Antibody recognition of a MerR family transcriptional regulator

The target is a MerR family transcriptional regulator from Pseudomonadota.

Target sequence (residues named without a prefix): MTTHIAEGVWLNTSDICSFDHLVEVSGLTRDDLSDLIEAGIIEPSNQDPGNYFFYTHCIVIARTARRLRDDFELDSHGLALTLKLLDRIDRLETELADAQARLGMSRHAGR

Starting antibody Fv (heavy chain H:, light chain L:, each numbered sequentially): VH: EVKLVESGGGLVKPGGSLKLSCTASGISLSDFLMSWVRQIPEKRLEWVASITKHGTQYYPDSVKGRFTISRDNVRNILYLQMSSLRSEDTALYYCARIRGNHYWGQGTLVTVSS VL: DIVMTQAAFSNPVTLGTSASISCRSTKSLRSIFAPDKLYWYLQKPGQSPQLLIYQGSVKNSGVPDRFSSSGSGTDFTLRISRVEAEDVGVYYCAQGVDTSYTFGGGTKLEIK

This is the structural model for those sequences.
């Protein structure tokens, strides 16, 4: 499930939406979104802290985050932590798969 | 306009202590993850501390146990308390925001020398 | 513990020609929620670092069109077409995948 979300966000040069629009269309609170920014889960398309804009791929991420918030009754800090942990798990699984592939290649090449 | 101004750097002997300050204007430090990043002149940048908007602190192993990041939300000042200083801690220390928007101060120089 | 590797110097370039700066990470910078967590900074002499590129390829506001970043995963390239005198400085790549940040050693851009 989580890897398909990443595939859906490859078009980061798409339309831009405002912070207010992202709140409206995602169903997340401003605190939810602020914590996602500070955790590094989403990043604004600009560097003006009083007037953030986002690429539209952030809508997909925010709606996924909203589902997690609702399914597990998370507060904004818990939501950001949960998404960070999911990202870390995916990373570790990728590292494990890469290490296993190298191990198979090493055994094949170095027998 | 966001402005970060560091102070408190200076010359200190190995084993000594210093407390760095970063005065912020144009942002409220309580709303953001804030960091200290150091640089040996014309050499690598090294992250040394972060404090989240919720108060959680992070450090690399190279400074853990010797450095403490904190902030005063009323005065809007970020601090780095450094102790047990070593010669390899000699660097220009920047106050920075490196999540969301990216802002850097001008740095304050810490020299650890006998 | 992601190590970011850059060559210390670019080949000196003639004004108006292209320059490329490479950056390699020991682990993938990809996130399941966002583009690669790669950043490019320029540090001009006597100044603090300035953000050029974030999210792997997004130019910061005010960065000229002649700057671009390409690559993904572990290999990244910052490209400067039509190099100008103001582009002189040290270029750092950095990763922000988790709570720790790591920076490349920096690549110094020199003009012939």
């Amino acid at each position: 499930m989580t890897t398909h979300i990443a595939e859906g966000v490859w078009l980061n040069t798409s339309d831009i939406c405002s912070f207010d629009h992202l709140v409206e269309v995602s169903g997340l609170t401003r605190d939810d979104l602020s914590d996602l920014i500070e955790a590094g889960i989403i990043e604004p398309s600009n560097q003006d802290p009083g007037n953030y804009f986002f690429y539209t791929h952030c809508i997909v991420i925010a709606r996924t985050a909203r589902r997690l918030r609702d399914d597990f009754e998370l507060d904004s800090h818990g939501l950001a932590l949960t998404l960070k942990l999911l990202d870390r798990i995916d990373r570790l699984e990728t590292e494990l798969a890469d290490a296993q592939a190298r191990l198979g290649m090493s055994r094949h090449a170095g027998r | 306009e966001v402005k970060l101004v560091e102070s408190g750097g200076g010359l200190v002997k190995p084993g000594g202590s210093l407390k760095l300050s970063c005065t912020a204007s144009g942002i409220s430090l309580s709303d953001f993850l804030m960091s200290w990043v150091r640089q040996i002149p014309e050499k690598r940048l090294e992250w040394v501390a972060s404090i989240t908007k919720h108060g959680t602190q992070y450090y690399p192993d190279s400074v853990k146990g010797r450095f403490t990041i904190s902030r005063d939300n009323v005065r809007n000042i970020l601090y780095l308390q450094m102790s047990s200083l070593r010669s390899e801690d000699t660097a220009l220390y920047y106050c920075a925001r490196i999540r969301g928007n990216h802002y850097w101060g001008q740095g304050t120089l810490v020299t650890v020398s006998s | 513990d992601i190590v970011m590797t850059q060559a210390a110097f670019s080949n000196p370039v003639t004004l108006g020609t292209s320059a490329s700066i490479s950056c390699r990470s020991t682990k993938s910078l990809r996130s399941i929620f966002a583009p690669d967590k790669l950043y490019w900074y320029l540090q001009k002499p006597g100044q603090s670092p300035q953000l050029l590129i974030y999210q792997g390829s997004v130019k910061n506001s005010g960065v000229p069109d002649r700057f671009s970043s390409s690559g993904s995963g572990t290999d990244f390239t910052l490209r400067i077409s039509r190099v100008e005198a103001e582009d002189v400085g040290v270029y750092y790549c950095a990763q922000g995948v988790d709570t720790s940040y790591t920076f490349g050693g920096g690549t110094k851009l020199e003009i012939k």

Nothing here is measured; all structures and effects on binding are computed predictions.

The first variant carries H:F32H and H:N101Q and, compared with the starting design, produces tighter predicted binding. H:Phe32 only rests against Glu38, whereas histidine keeps that contact and adds a hydrogen bond. H:Asn101 bonds to Tyr52 and the Gln47 backbone; the longer glutamine reaches the backbone of Asn46 and Asp48 instead. Both plausibly suit this polar surface, though neither can be credited alone. This variant becomes the parent sequence, on which further changes are made.

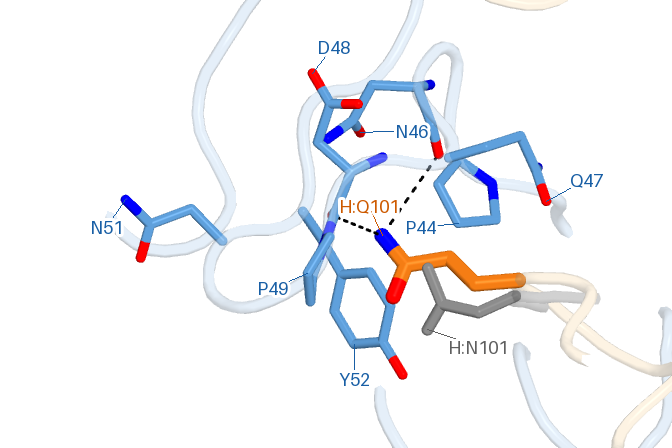
H:N101Q beside Asn46, Gln47, Asp48 and Tyr52, with the old side chain gray, the new one orange and target residues blue. The close-ups each come from a single predicted structure, whose polar contacts are dashed; a bond that most other predictions lack is treated as absent in the text.

Swap in H:H32K and L:N60Q, and the antibody is predicted to bind much like the parent sequence. Lysine stays against Glu38 but lacks histidine's hydrogen bond, while glutamine lies against Gln47 just as asparagine does. A positive charge beside an acid does not guarantee a salt bridge. Neither change is kept.

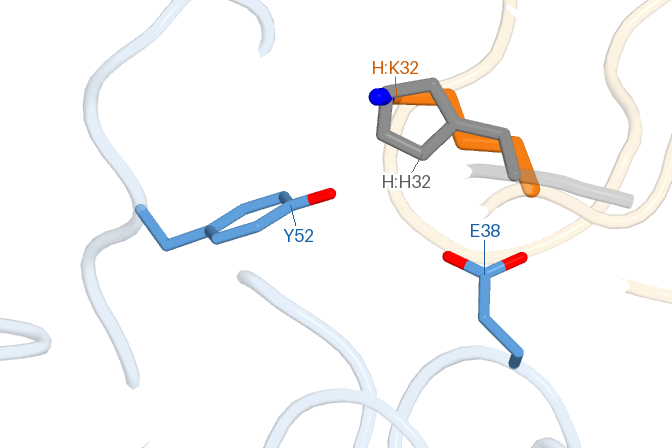
H:H32K with Glu38 and Tyr52.

Once L:I32Y and L:Y54L are made, the binder is expected to grip about as tightly as the parent sequence does. L:Tyr32 retains contact with Asp90 and the bond to Asp87, which comes from the binder's main chain and so needs no particular side chain. L:Leu54 gives up tyrosine's bonds to the Ser45 and Asn46 backbone and leans on Glu43, suggesting that those bonds are dispensable or offset. The parent sequence stands.

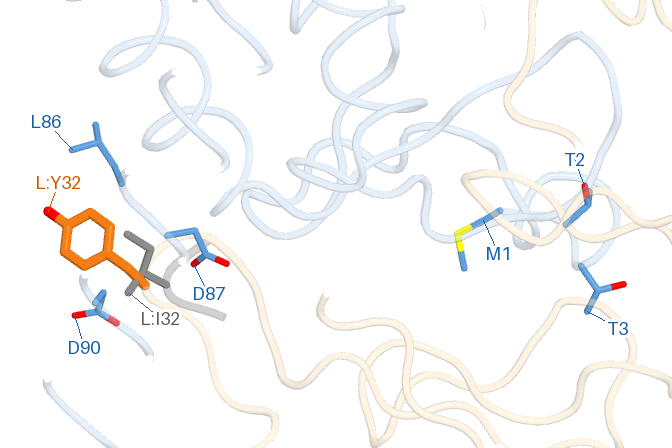
L:I32Y with Leu86, Asp87 and Asp90.

Combining H:R99S with H:Y103V produces much looser predicted binding. H:Arg99 bonds to the backbone of Glu38 and Ala39, but serine reaches only Glu38. H:Tyr103 grazes Gln47 to Pro49, and valine makes no lasting contact. Shortening both side chains seems to cost more than any relief from removing a positive charge near Lys84, and the pair is dropped.

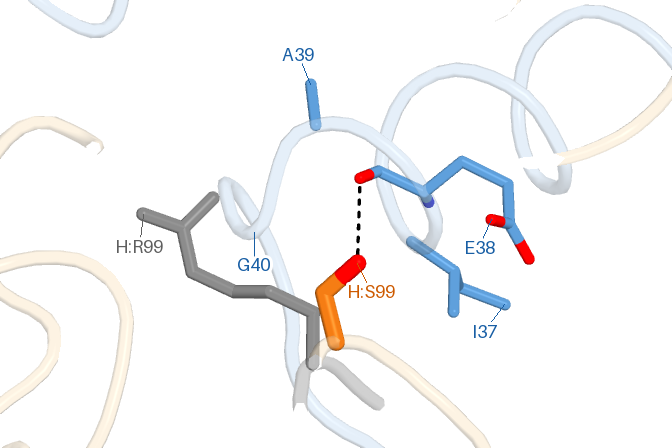
H:R99S with Glu38, Ala39 and Gly40.

Introduce L:S31Y and L:V97D, and the model gives a far weaker binder. In the parent sequence, L:Ser31 hydrogen-bonds to Asp87 and L:Val97 rests on Arg91. The variant cannot be placed reliably on the target, so crowding by the bulky tyrosine is only a conjecture. Both changes are discarded.

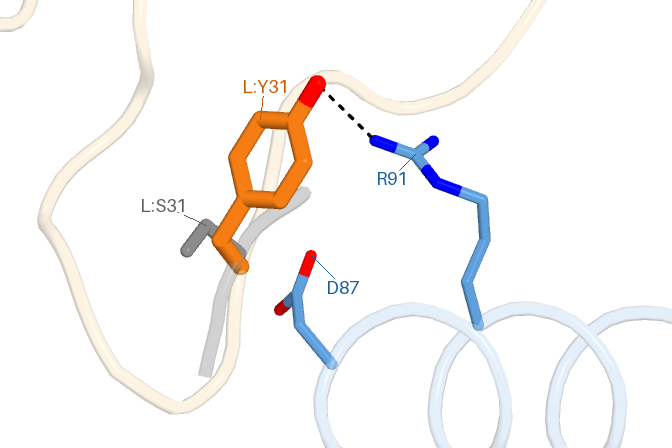
L:S31Y with Asp87 and Arg91.

With L:S31T and L:F33D made, the predicted grip is far looser, and neither is retained. Threonine preserves a hydroxyl where serine bonds to Asp87, but aspartate replaces a ring nestled among Ile41, Ile61, Leu83 and Asp87. The new geometry is uncertain, although burying a carboxylate in a hydrophobic patch beside another acid is a likely penalty.

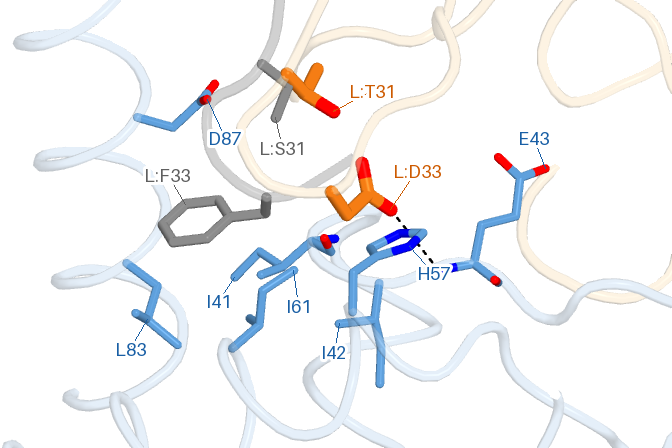
L:F33D and L:S31T with Ile41, Ile61, Leu83 and Asp87.

H:D31Y with L:I32E, compared with the parent sequence, produces much weaker computed binding. H:Asp31 only skims Ser34 and Glu38, whereas L:Ile32 lies against Asp87 and Asp90. No dependable arrangement emerges, but repulsion from those acids would explain why glutamate fares poorly where neutral tyrosine is tolerated. The variant is set aside.

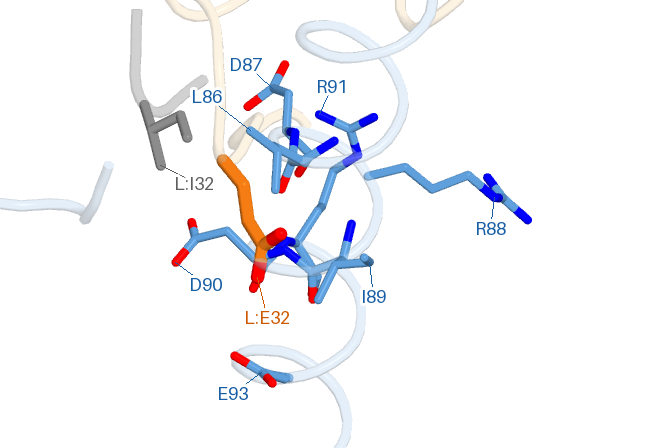
L:I32E laid onto the earlier design's pose, with Leu86, Asp87, Asp90 and Arg91.

Swap in L:R30A and L:Y39E, and the antibody ends up a far weaker binder in the prediction. L:Arg30 is only marginally in contact with Asp87 and Arg91, but L:Tyr39 both presses against Glu43 and bonds to it. Glutamate would put a like charge in place of that donor, a plausible cause that the unresolved binding mode cannot confirm. Neither change survives.

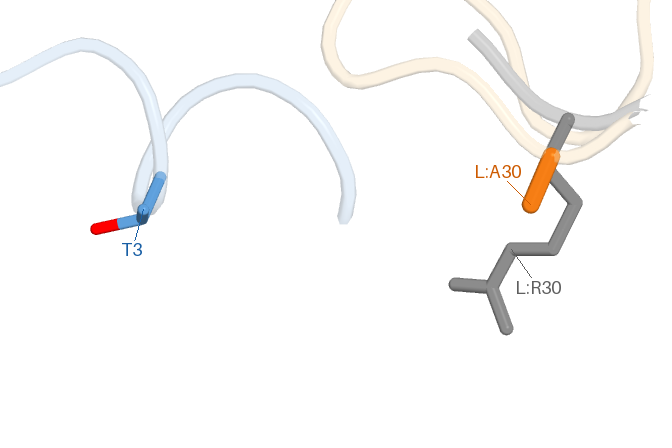
L:R30A with Thr3.

Once H:R97W and L:F33G are made, the binder is predicted to hold the target far more loosely. Tryptophan cannot reproduce the salt bridge from H:Arg97 to Glu38, and the arginine also bonds to Tyr52. Glycine leaves nothing to cover Ile41, Ile61 and Leu83. Either loss might suffice; the model finds no trustworthy placement, and the parent sequence remains.

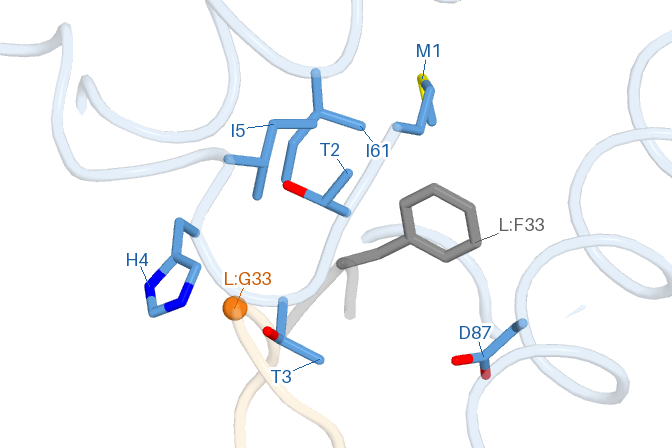
L:F33G laid onto the earlier design's pose, with Ile61, Asp87 and Met1 to Ile5.

H:H54Y and L:N60L together produce much tighter predicted binding. Tyrosine repeats histidine's contacts, bonding to Asp35 and lying against Asp35 and His77. Leucine keeps asparagine's contact with Gln47 and extends it to Ser45. Fuller surface coverage may help, as may burying leucine rather than an amide, but these modest differences do not explain so large a gain. Both changes enter the parent sequence.

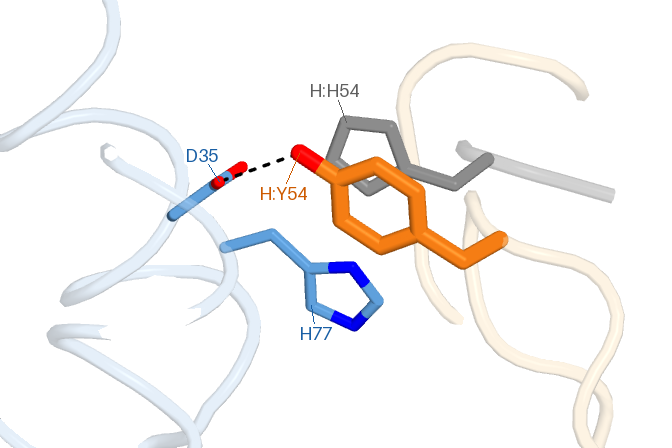
H:H54Y with Asp35 and His77.

Put in H:G100P and L:Q55N, and the modelled binder is far weaker than the new parent sequence. Proline settles against Ile37 and Pro44, which glycine only brushes, but the bonds from H:Arg97 to Tyr52 and from H:Gln101 to the Asp48 backbone disappear, perhaps because proline constrains the loop. The shorter L:Asn55 also loses glutamine's bond to Glu43. The pair is not kept.

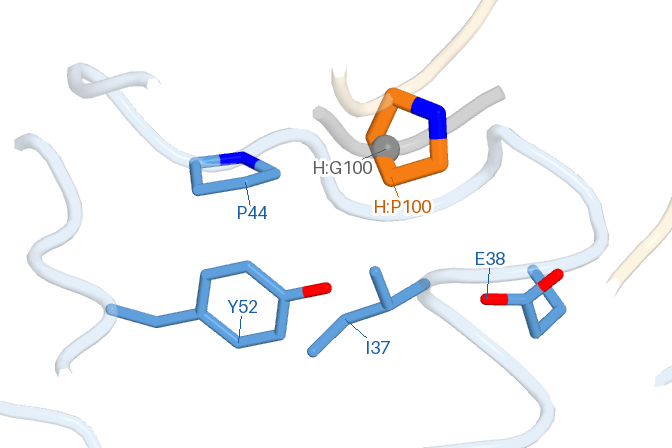
H:G100P with Ile37, Pro44 and Tyr52.

After H:R99E and H:Q101R, the expected grip is far looser. The original side chains both bond to target backbone, H:Arg99 at Glu38 and Ala39, and H:Gln101 at Asn46 and Asp48. Glutamate might seem a match for nearby Lys84, but it cannot donate to backbone carbonyls, and arginine may be too long for glutamine's place. The variant's orientation is too uncertain to check either idea, and it is dropped.

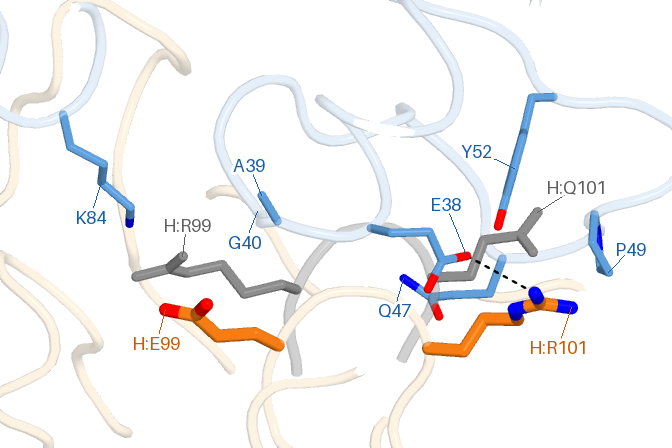
H:Q101R and H:R99E with Glu38, Ala39, Gln47, Tyr52 and Lys84.

H:L33H with H:H102L, set against the parent sequence, produces looser predicted binding. Both positions keep their main-chain bonds, to Glu38 and Gln47 respectively. Elsewhere, H:Val2 loses touch with Pro49 and H:Gln101 gains a bond to the Asn51 backbone. The contacts offer no clear explanation, and the changes are left behind.

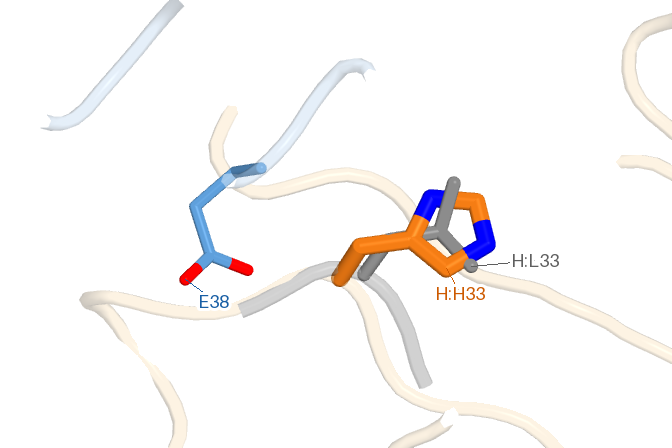
H:L33H with Glu38.

Swap in H:L33F and L:V58L, and the antibody is predicted to be a stronger binder. H:Phe33 keeps leucine's main-chain bond to Glu38, and L:Leu58 rests on Tyr55 as valine does. With no new contact to point to, a snugger fit by the larger hydrophobic side chains is only an inference. Both join the parent sequence.

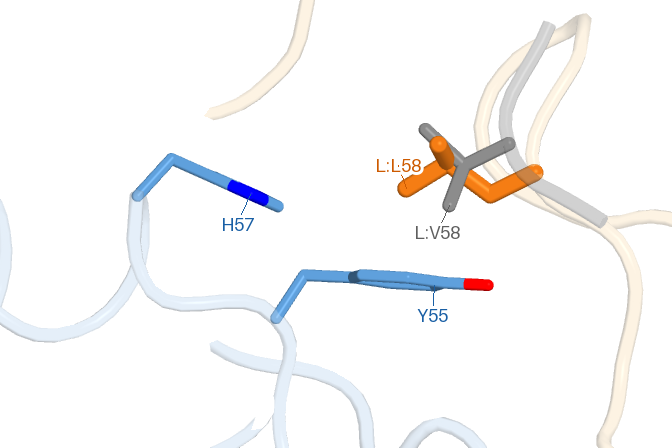
L:V58L with Tyr55 and His57.

Once H:R97E and L:K27Q are made, the computed grip is far looser than that of the updated parent sequence. L:Gln27, like lysine, scarcely reaches Glu95. H:Glu97, however, forfeits the salt bridge to Glu38 and the bond to Tyr52, and H:His32 and H:Phe33 lose their bonds to Glu38 too. Charge reversal probably disrupts the whole cluster around this acid. The variant is discarded.

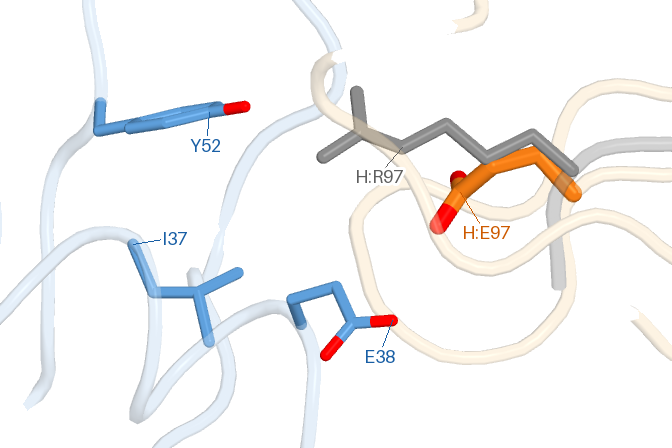
H:R97E with Ile37, Glu38 and Tyr52.

L:K59L and L:S61F produce predicted binding roughly equivalent to that of the parent sequence. Their main-chain bonds, to Tyr55 and Ser45 respectively, persist, and phenylalanine adds contact with Ile16, Ser45, Asn46, Phe53 and Tyr55. Why the extra contact brings no net benefit is unclear. Neither change is adopted.

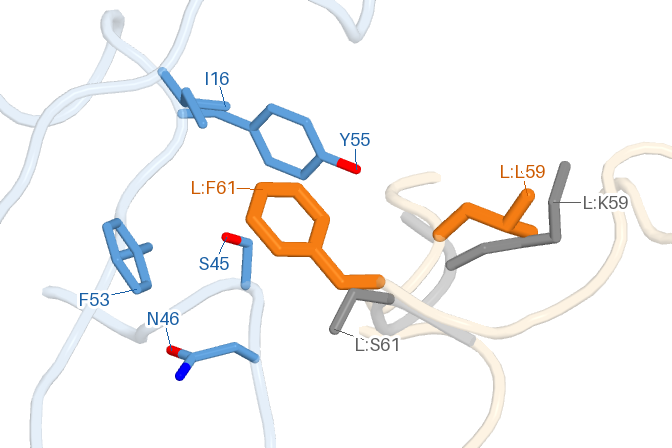
L:S61F and L:K59L with Ile16, Ser45, Asn46, Phe53 and Tyr55.

Introduce H:R97Y and L:Y39H, and the binder ends up far weaker in the model. Tyrosine still touches and hydrogen-bonds to Glu38, but lacks arginine's charge and its bond to Tyr52. L:His39 hardly reaches Glu43, which also loses its salt bridge with L:Lys37 and its bond with L:Gln55. Weakened pairing at both glutamates is the likely cause, and the pair is not carried forward.

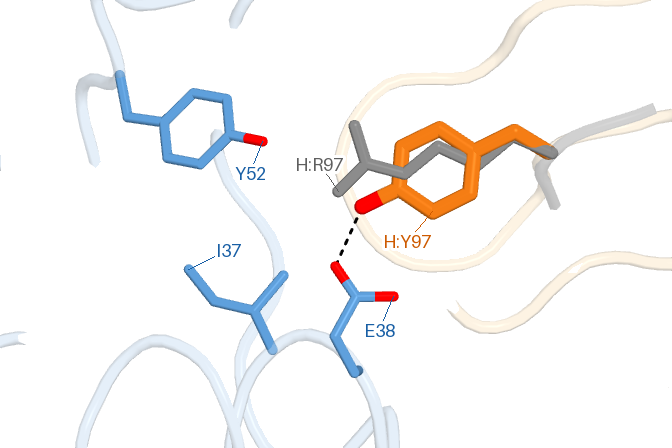
H:R97Y with Ile37, Glu38 and Tyr52.

The best design overall carries H:F32H, H:L33F, H:H54Y, H:N101Q, L:V58L and L:N60L. It is predicted to bind far better than the starting antibody, and its interface is modelled with confidence.

Final sequence: VH: EVKLVESGGGLVKPGGSLKLSCTASGISLSDHFMSWVRQIPEKRLEWVASITKYGTQYYPDSVKGRFTISRDNVRNILYLQMSSLRSEDTALYYCARIRGQHYWGQGTLVTVSS VL: DIVMTQAAFSNPVTLGTSASISCRSTKSLRSIFAPDKLYWYLQKPGQSPQLLIYQGSLKLSGVPDRFSSSGSGTDFTLRISRVEAEDVGVYYCAQGVDTSYTFGGGTKLEIK

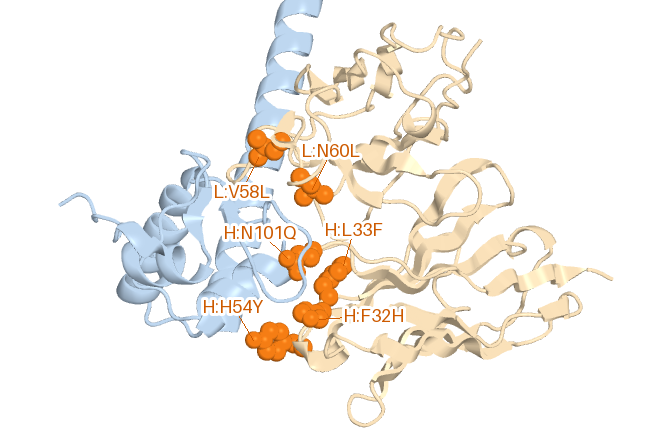
The whole final complex, with the target pale blue, the binder pale orange and side chains that differ from the start as orange spheres.

For this target, the predictions favor surrounding its acids with positive charges and hydrogen-bond donors. Glu38 takes H:Arg97, supported by H:His32 and the H:Phe33 main chain. Glu43 takes L:Tyr39, L:Lys37 and L:Gln55, Asp35 takes H:Lys53 and H:Tyr54, and Asp87 takes the small L:Ser31. Exposed target backbone suits long donors such as H:Arg99 and H:Gln101, with glycine between them. The models also favor the ring of L:Phe33 on Ile41, Ile61 and Leu83, with L:Leu58 against Tyr55 and L:Leu60 against Ser45 and Gln47.

Because the changes come in pairs, each single-residue preference is an inference. Within that limit, the predictions argue against replacing H:Arg97 or L:Phe33, placing acids next to Glu38, Glu43, Asp87 or Asp90, shortening the donors that reach Glu43, or putting proline in place of H:Gly100.